# Tuning an antibody Fv against an Adineta LTD domain-containing protein

The target is an LTD domain-containing protein from Adineta: MEMNTNIDANASEQSNEIQAKPTVQRSAKGPVCIDECSFDGKYIQLANTSALKDADLSGWCLVRSIDNAPEISFTMPANCKLEKRKTVRIYAGNQDGGKSSCDLVSSDFDTWGVGHVIVTRLLNRDKDEKAVHIQRFLS

The starting Fv, with each chain numbered sequentially: VH: QVQLQESGPGLVKPSQTLSLTCSFSGFSLSTGAYGVGWIRQPSGKGLEWLAYIKSNGEIRYNPSLKSRLTISKDTSKNQVSLKITSVTAADTAVYFCARLDPKRFDYWGQGTLVTVSS VL: DIQMTQSTSSLSASVGDRVTITCRASQRIEGWLAWYQQKPGKAVKLLIYYADILKSGVPSRFSGSGSGTDYTLTISSLQQEDFATYFCQQEYSDPLTFGQGTKLEIK

The two are predicted to dock like this:
Amino acid sequence: MEMNTNIDANASEQSNEIQAKPTVQRSAKGPVCIDECSFDGKYIQLANTSALKDADLSGWCLVRSIDNAPEISFTMPANCKLEKRKTVRIYAGNQDGGKSSCDLVSSDFDTWGVGHVIVTRLLNRDKDEKAVHIQRFLS
Amino acid sequence: QVQLQESGPGLVKPSQTLSLTCSFSGFSLSTGAYGVGWIRQPSGKGLEWLAYIKSNGEIRYNPSLKSRLTISKDTSKNQVSLKITSVTAADTAVYFCARLDPKRFDYWGQGTLVTVSS
Amino acid sequence: DIQMTQSTSSLSASVGDRVTITCRASQRIEGWLAWYQQKPGKAVKLLIYYADILKSGVPSRFSGSGSGTDYTLTISSLQQEDFATYFCQQEYSDPLTFGQGTKLEIK
Repeated sequence: MEMNTNIDANASEQSNEIQAKPTVQRSAKGPVCIDECSFDGKYIQLANTSALKDADLSGWCLVRSIDNAPEISFTMPANCKLEKRKTVRIYAGNQDGGKSSCDLVSSDFDTWGVGHVIVTRLLNRDKDEKAVHIQRFLS
Repeated sequence: QVQLQESGPGLVKPSQTLSLTCSFSGFSLSTGAYGVGWIRQPSGKGLEWLAYIKSNGEIRYNPSLKSRLTISKDTSKNQVSLKITSVTAADTAVYFCARLDPKRFDYWGQGTLVTVSS
Repeated sequence: DIQMTQSTSSLSASVGDRVTITCRASQRIEGWLAWYQQKPGKAVKLLIYYADILKSGVPSRFSGSGSGTDYTLTISSLQQEDFATYFCQQEYSDPLTFGQGTKLEIK
């Protein structure tokens, strides 16, 4: 389900929607980005924006910090490939899993979490940051 | 709590090798995304990054100094060492070690002054 | 190599002032920027990373902003303990590089 805030939302104030929409800042140092982080802590979506090359994500790590709390993390399994122009979701908890070899469920935690400032980082096997996604919810 | 402390010789003669040791506590280089880096600051000047070593053993050097630098770690002792060969007066500076995560330095030592003089 | 420039080397201000320190990168760094505070005789402190995220324990009077090549650090109401030298550092690529520093002095 897309975050359907009704894009052509009534030119009016939209005063009742403030607390449901975070500001999002994101950046990547290559074709694989953190494309979406669900508002409810259910999943993180990665995208391979390359038109030419698949990405080998084996051993890459997603790391999340919420309101400066200790980080939680998920390490991609072996043989985790994200095909060119495709996405993969990493679900928390006991969800119905993804459709590809890289659509994954972390059994280590039941939620990716919620909070006011949520920083999600994608690290490669060399522990270099390749992408960041920052959500800020109004307090 | 994370702490780092530099130790070094204080005074080194030109053409000799400068050896520095960073002793740290509150984290390990055996796990995670952490590293330890070295940064120096000549008197009245800016900061210059020298090298880092990460938990996975990855090493990077500042290209302008690469031929003179060697960084290593001793994970069992929580120490990182830096050597700079063939020193000159231009190597006089305060030397800092700092925890790297993974491209920023979130905790620093207080620095140690090294003077290169005859 | 990405050069970081802090065009103001020294800035005078009084307690209570709003202070802005600027930093420019020689190429786009897309928000991969950290700010540090340095006081004589003390360990350097990381204040801000990813351009605008405050490190845990940093007072809320500090804030960061910017994008692309142009970045700022703002202190909204200057306190006595804020007189220090401030450095930016790009987190984008090796070699890691710092600005030359801006010394904030009491007026």

All structures and outcomes described here are computed predictions, and none has been measured in an experiment.

## The light chain and the target's strands

What happens when light W32K replaces a tryptophan in CDR-L1 with lysine?

Result: a large predicted loss. In the parent, light Trp32 hydrogen-bonds to target Ser27 and lies against Ser27, Lys29, Glu129, Ala131 and Val132, spanning two stretches of the target chain. The mutant cannot be placed reliably on the target. A thin, flexible lysine probably cannot replace the broad indole surface, and its charge may be unwelcome near target Lys29.

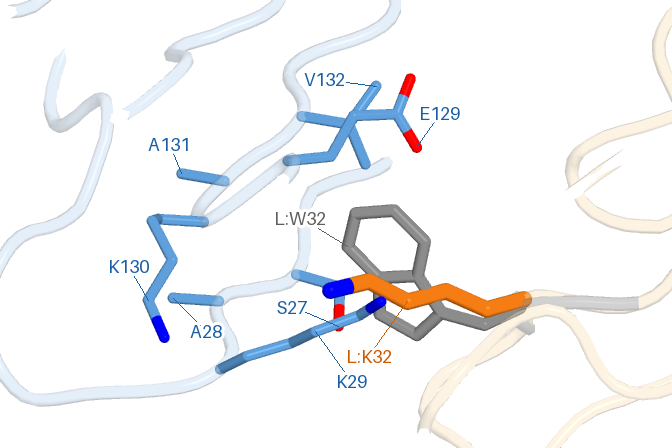
Light W32K is laid onto the parent's pose, with the old side chain gray, the new one orange and target residues, including Ser27, Lys29 and Val132, blue. Throughout, dashed lines are the polar contacts of just the one model drawn; the text goes by what most predictions agree on, which may be fewer bonds.

Does the branching of a side chain matter, as in light I53L in CDR-L2?

Result: predicted binding is improved, and this mutant becomes the parent. Isoleucine and leucine both rest against target Ile134, so that contact alone does not explain the gain. Elsewhere, light Tyr50 gains a backbone hydrogen bond with target Gln25, while light Ser56 leaves target Asn68. Leucine may let the loop settle a little differently on the strands.

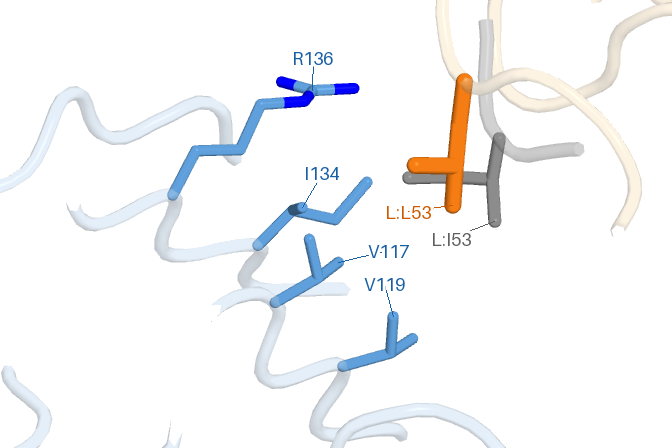
Light I53L is shown with target Val117, Val119, Ile134 and Arg136.

How does heavy N56R + light D52A fare, adding a positive charge to CDR-H2 and removing a negative one from CDR-L2?

Result: predicted binding is essentially unchanged, and the parent stays. Heavy Asn56 only grazes target Asp126, whereas arginine hydrogen-bonds to the backbone of target Arg125. Light Asp52 forms a salt bridge with target Arg136, where alanine offers only a backbone hydrogen bond. The two effects may cancel, or both may be small.

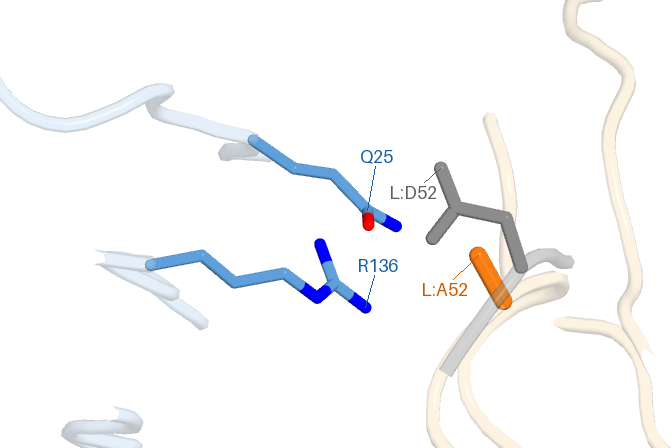
Light D52A is shown with target Gln25 and Arg136.

What does light Y50R do, placing a positive side chain in CDR-L2 near target Glu129?

Result: it is expected to reduce affinity sharply. Light Tyr50 hydrogen-bonds to target Glu129, makes the backbone bond with Gln25, and covers Glu129, Val132 and Ile134. With arginine, no dependable binding arrangement emerges. Although arginine could pair with glutamate, this partly hydrophobic patch seems to suit a flat ring with a polar tip.

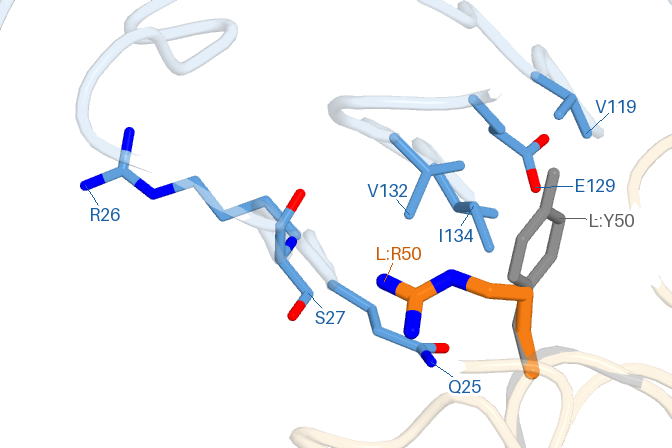
Light Y50R is overlaid on the parent's pose near target Gln25, Glu129, Val132 and Ile134.

And light L53Q, which introduces a polar side chain of similar size?

Result: the mutant is expected to be a much weaker binder. Light Leu53 leans on target Ile134, but the glutamine version has no well-defined position on the target. Since both isoleucine and leucine support a complex, the likely problem is burying an amide against a nonpolar surface that cannot satisfy its hydrogen bonds.

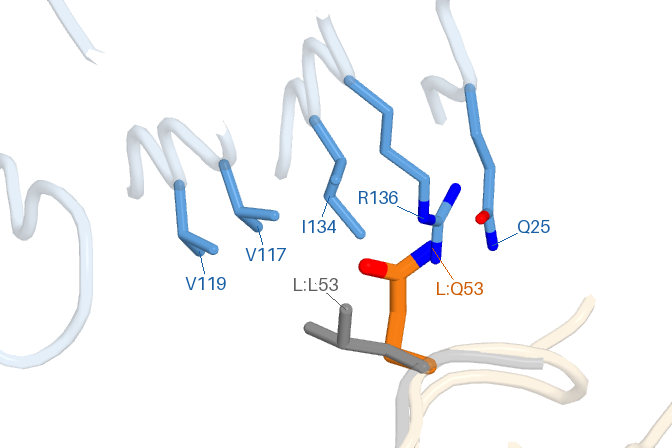
Light L53Q is overlaid on the parent's pose beside target Val117, Val119 and Ile134.

In CDR-L3, what follows when light Y92S keeps a hydroxyl but drops the ring?

Result: predicted binding is greatly reduced, so tyrosine stays. Light Tyr92 lies along target Lys29 and also holds it through a backbone hydrogen bond. The serine mutant's placement is uncertain. Serine could in principle make the same backbone bond, which suggests that the ring's contact with the lysine is what matters.

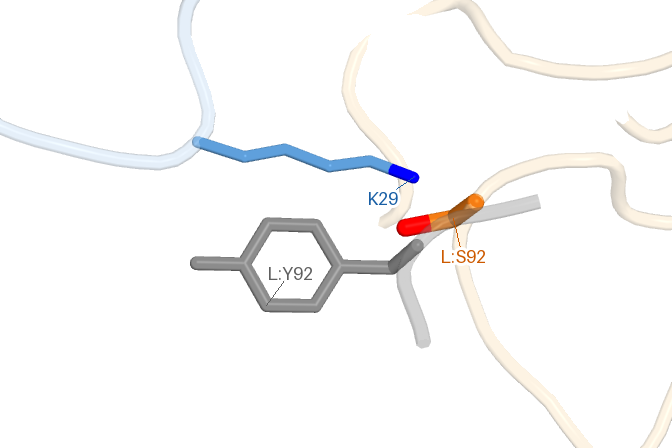
Light Y92S is shown with target Lys29.

## Heavy CDR-H1 and CDR-H2, around target Leu123 to Asp128

What comes of heavy G32P, exchanging a flexible glycine in CDR-H1 for rigid proline?

Result: no clear change in predicted binding, and the parent is kept. Heavy Gly32 makes no lasting contact with the target, while proline touches target Lys127. Contact with a mobile loop lysine may simply be worth little.

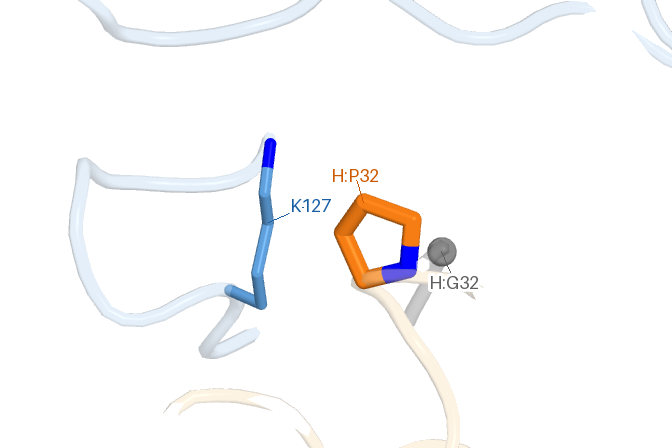
Heavy G32P is shown with target Lys127.

One position along, what is the effect of the bulkier side chain in heavy A33I?

Result: a large predicted gain, and the mutant becomes the parent. Heavy Ala33 touches target Lys127, whereas isoleucine reaches Leu123 on a target strand. Two hydrogen bonds also appear, from heavy Lys54 to the backbone of target Asp126 and from light Tyr50 to target Arg121. Pairing two hydrophobic side chains plausibly shields both from water and steadies the wider interface.

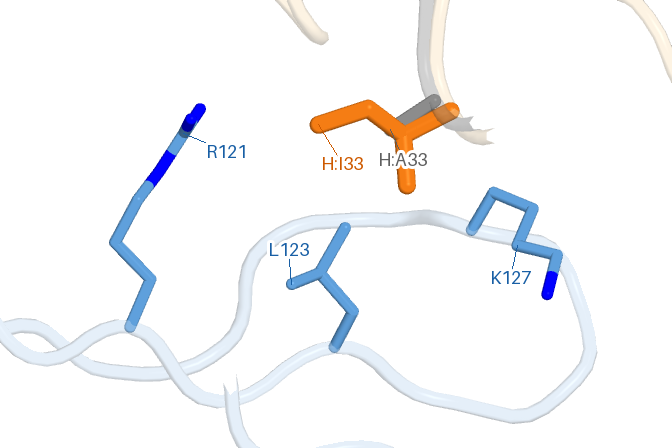
Heavy A33I is shown with target Arg121, Leu123 and Lys127.

How does the interface respond to heavy E58K, a charge reversal in CDR-H2?

Result: predicted binding is about the same, so the substitution is not kept. Heavy Glu58 sits near the like charge of target Asp128, while lysine contacts target Asp126 and forms a salt bridge with it. However, light Tyr50 loses its hydrogen bond to target Arg121, and light Asp52 loses a backbone bond to target Arg136. These losses may offset the better charge match.

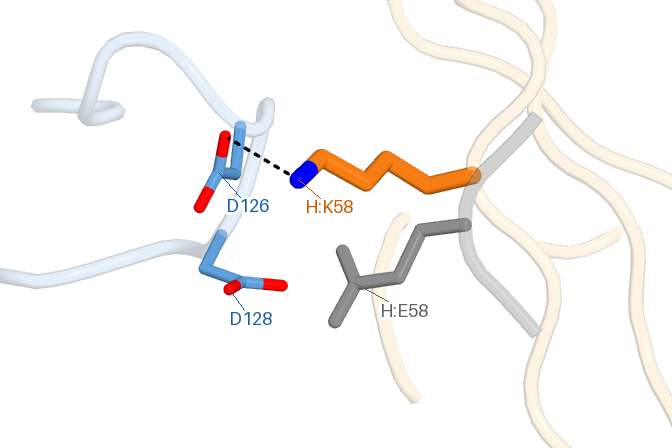
Heavy E58K is shown with target Asp126 and Asp128.

What difference does one carbon make in heavy I33V?

Result: a predicted loss, and isoleucine stays. Where heavy Ile33 sits against target Leu123, valine only brushes Leu123 and Lys127. The two hydrogen bonds that arrived with isoleucine also disappear. Taken with alanine, this suggests that the position needs enough length to reach the leucine.

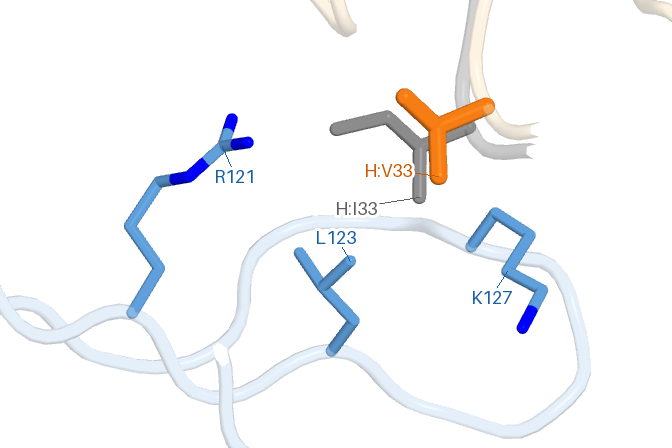
Heavy I33V is shown with target Arg121, Leu123 and Lys127.

## Light CDR-L1 and CDR-L2, around target Val132

How does light W32I + light Y50N compare, with a smaller hydrophobic and a smaller polar residue replacing two rings?

Result: the pair is expected to reduce affinity greatly. In the parent, both rings contact target Glu129 and Val132, with light Trp32 hydrogen-bonding to target Ser27 and light Tyr50 to target Arg121 and Glu129. The mutant yields no trustworthy complex. Lost aromatic surface is a likely cause, though the share of each substitution is unknown.

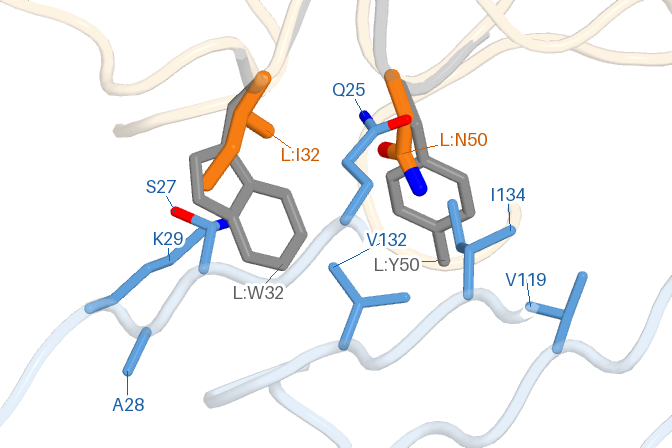
Light W32I + light Y50N is overlaid on the parent's pose near target Ser27, Lys29, Val132 and Ile134.

What about more aromatic surface, with light Y50W + light D52Y?

Result: a large predicted loss, leaving the parent in place. Light Trp50 contacts target Val119, Arg121, Glu129, Val132 and Ile134, but lacks tyrosine's hydrogen bonds to Gln25, Arg121 and Glu129. Light Tyr52 rests on target Gln25, giving up aspartate's salt bridge and backbone bond with target Arg136. Broader contact apparently does not repay the lost polar interactions, although neither substitution is tested alone.

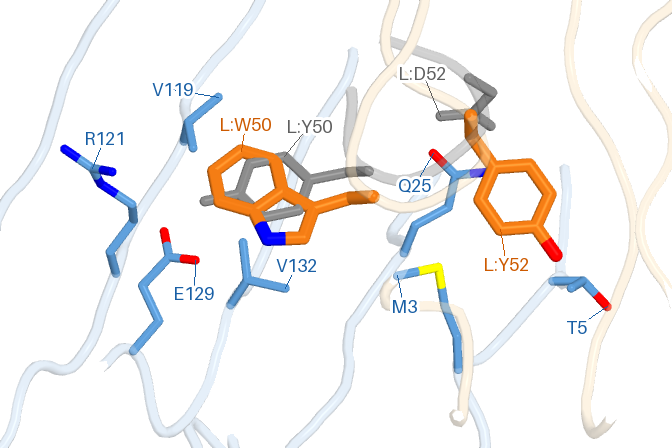
Light Y50W + light D52Y is shown with target residues including Gln25, Val119, Arg121 and Glu129.

## The heavy chain and the target's acidic loop

What happens when heavy E58V + heavy K103H removes a charge from each of CDR-H2 and CDR-H3?

Result: the pair is expected to enhance affinity, and this mutant becomes the parent. Heavy Val58 rests against target Asp126, removing glutamate's like charge near Asp128. Heavy His103 trades lysine's salt bridge with target Asp128 for close contact with Asp128 and Glu129 and a hydrogen bond to the Glu129 backbone.

Nearby, heavy Arg60 gains salt bridges to target Asp126 and Asp128, and heavy Asn56 shifts its hydrogen bond from the backbone of target Asp126 to that of Arg125. The substitutions may free the arginine to engage the loop, but neither can be credited separately.

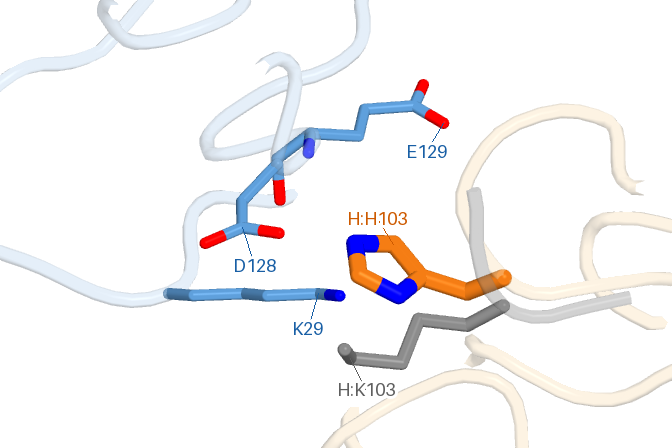
Heavy K103H is shown with target Lys29, Asp128 and Glu129.

Does polarity matter in heavy V58T, which swaps a methyl group for a hydroxyl?

Result: predicted binding is effectively unchanged, and valine is retained. Threonine replaces valine's packing against target Asp126 with a hydrogen bond to that residue's backbone, and heavy Asn56 gains contact with target Lys127. Either small, branched side chain appears to fit.

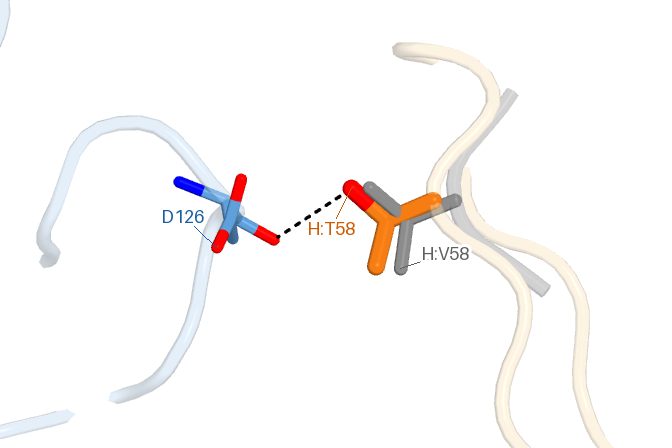
Heavy V58T is shown with target Asp126.

## The whole interface

The best design carries light I53L + heavy A33I + heavy E58V + heavy K103H and is expected to be a much stronger binder than the starting Fv.

Its sequence: VH: QVQLQESGPGLVKPSQTLSLTCSFSGFSLSTGIYGVGWIRQPSGKGLEWLAYIKSNGVIRYNPSLKSRLTISKDTSKNQVSLKITSVTAADTAVYFCARLDPHRFDYWGQGTLVTVSS VL: DIQMTQSTSSLSASVGDRVTITCRASQRIEGWLAWYQQKPGKAVKLLIYYADLLKSGVPSRFSGSGSGTDYTLTISSLQQEDFATYFCQQEYSDPLTFGQGTKLEIK

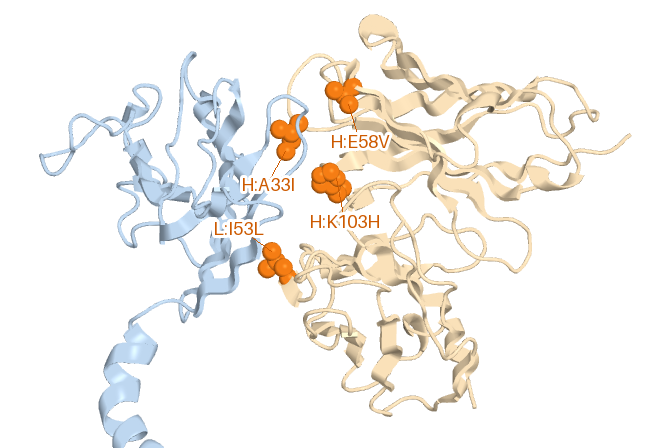
The final complex is shown with the target pale blue, the binder pale orange and the side chains that differ from the start as orange spheres.

On the light chain, the predictions favor three aromatic anchors: Trp32 across target Ser27, Lys29 and Val132, Tyr50 at target Arg121, Glu129 and Ile134, and Tyr92 along target Lys29. They also favor well-fitted hydrophobic side chains on the strands, with leucine at light 53 against target Ile134 and isoleucine at heavy 33 reaching target Leu123.

At the acidic loop, the preferred combination is valine or threonine at heavy 58 with histidine at heavy 103, while heavy Lys54 and Arg60 supply positive charge. Salt bridges from heavy Asp101 to target Arg121 and from light Asp52 to target Arg136 are also present, though their individual value is untested.

The predictions argue against replacing the anchor rings with small or charged residues, putting a polar side chain at light 53, shortening heavy Ile33, or trading the polar bonds of light 50 and 52 together for bulk.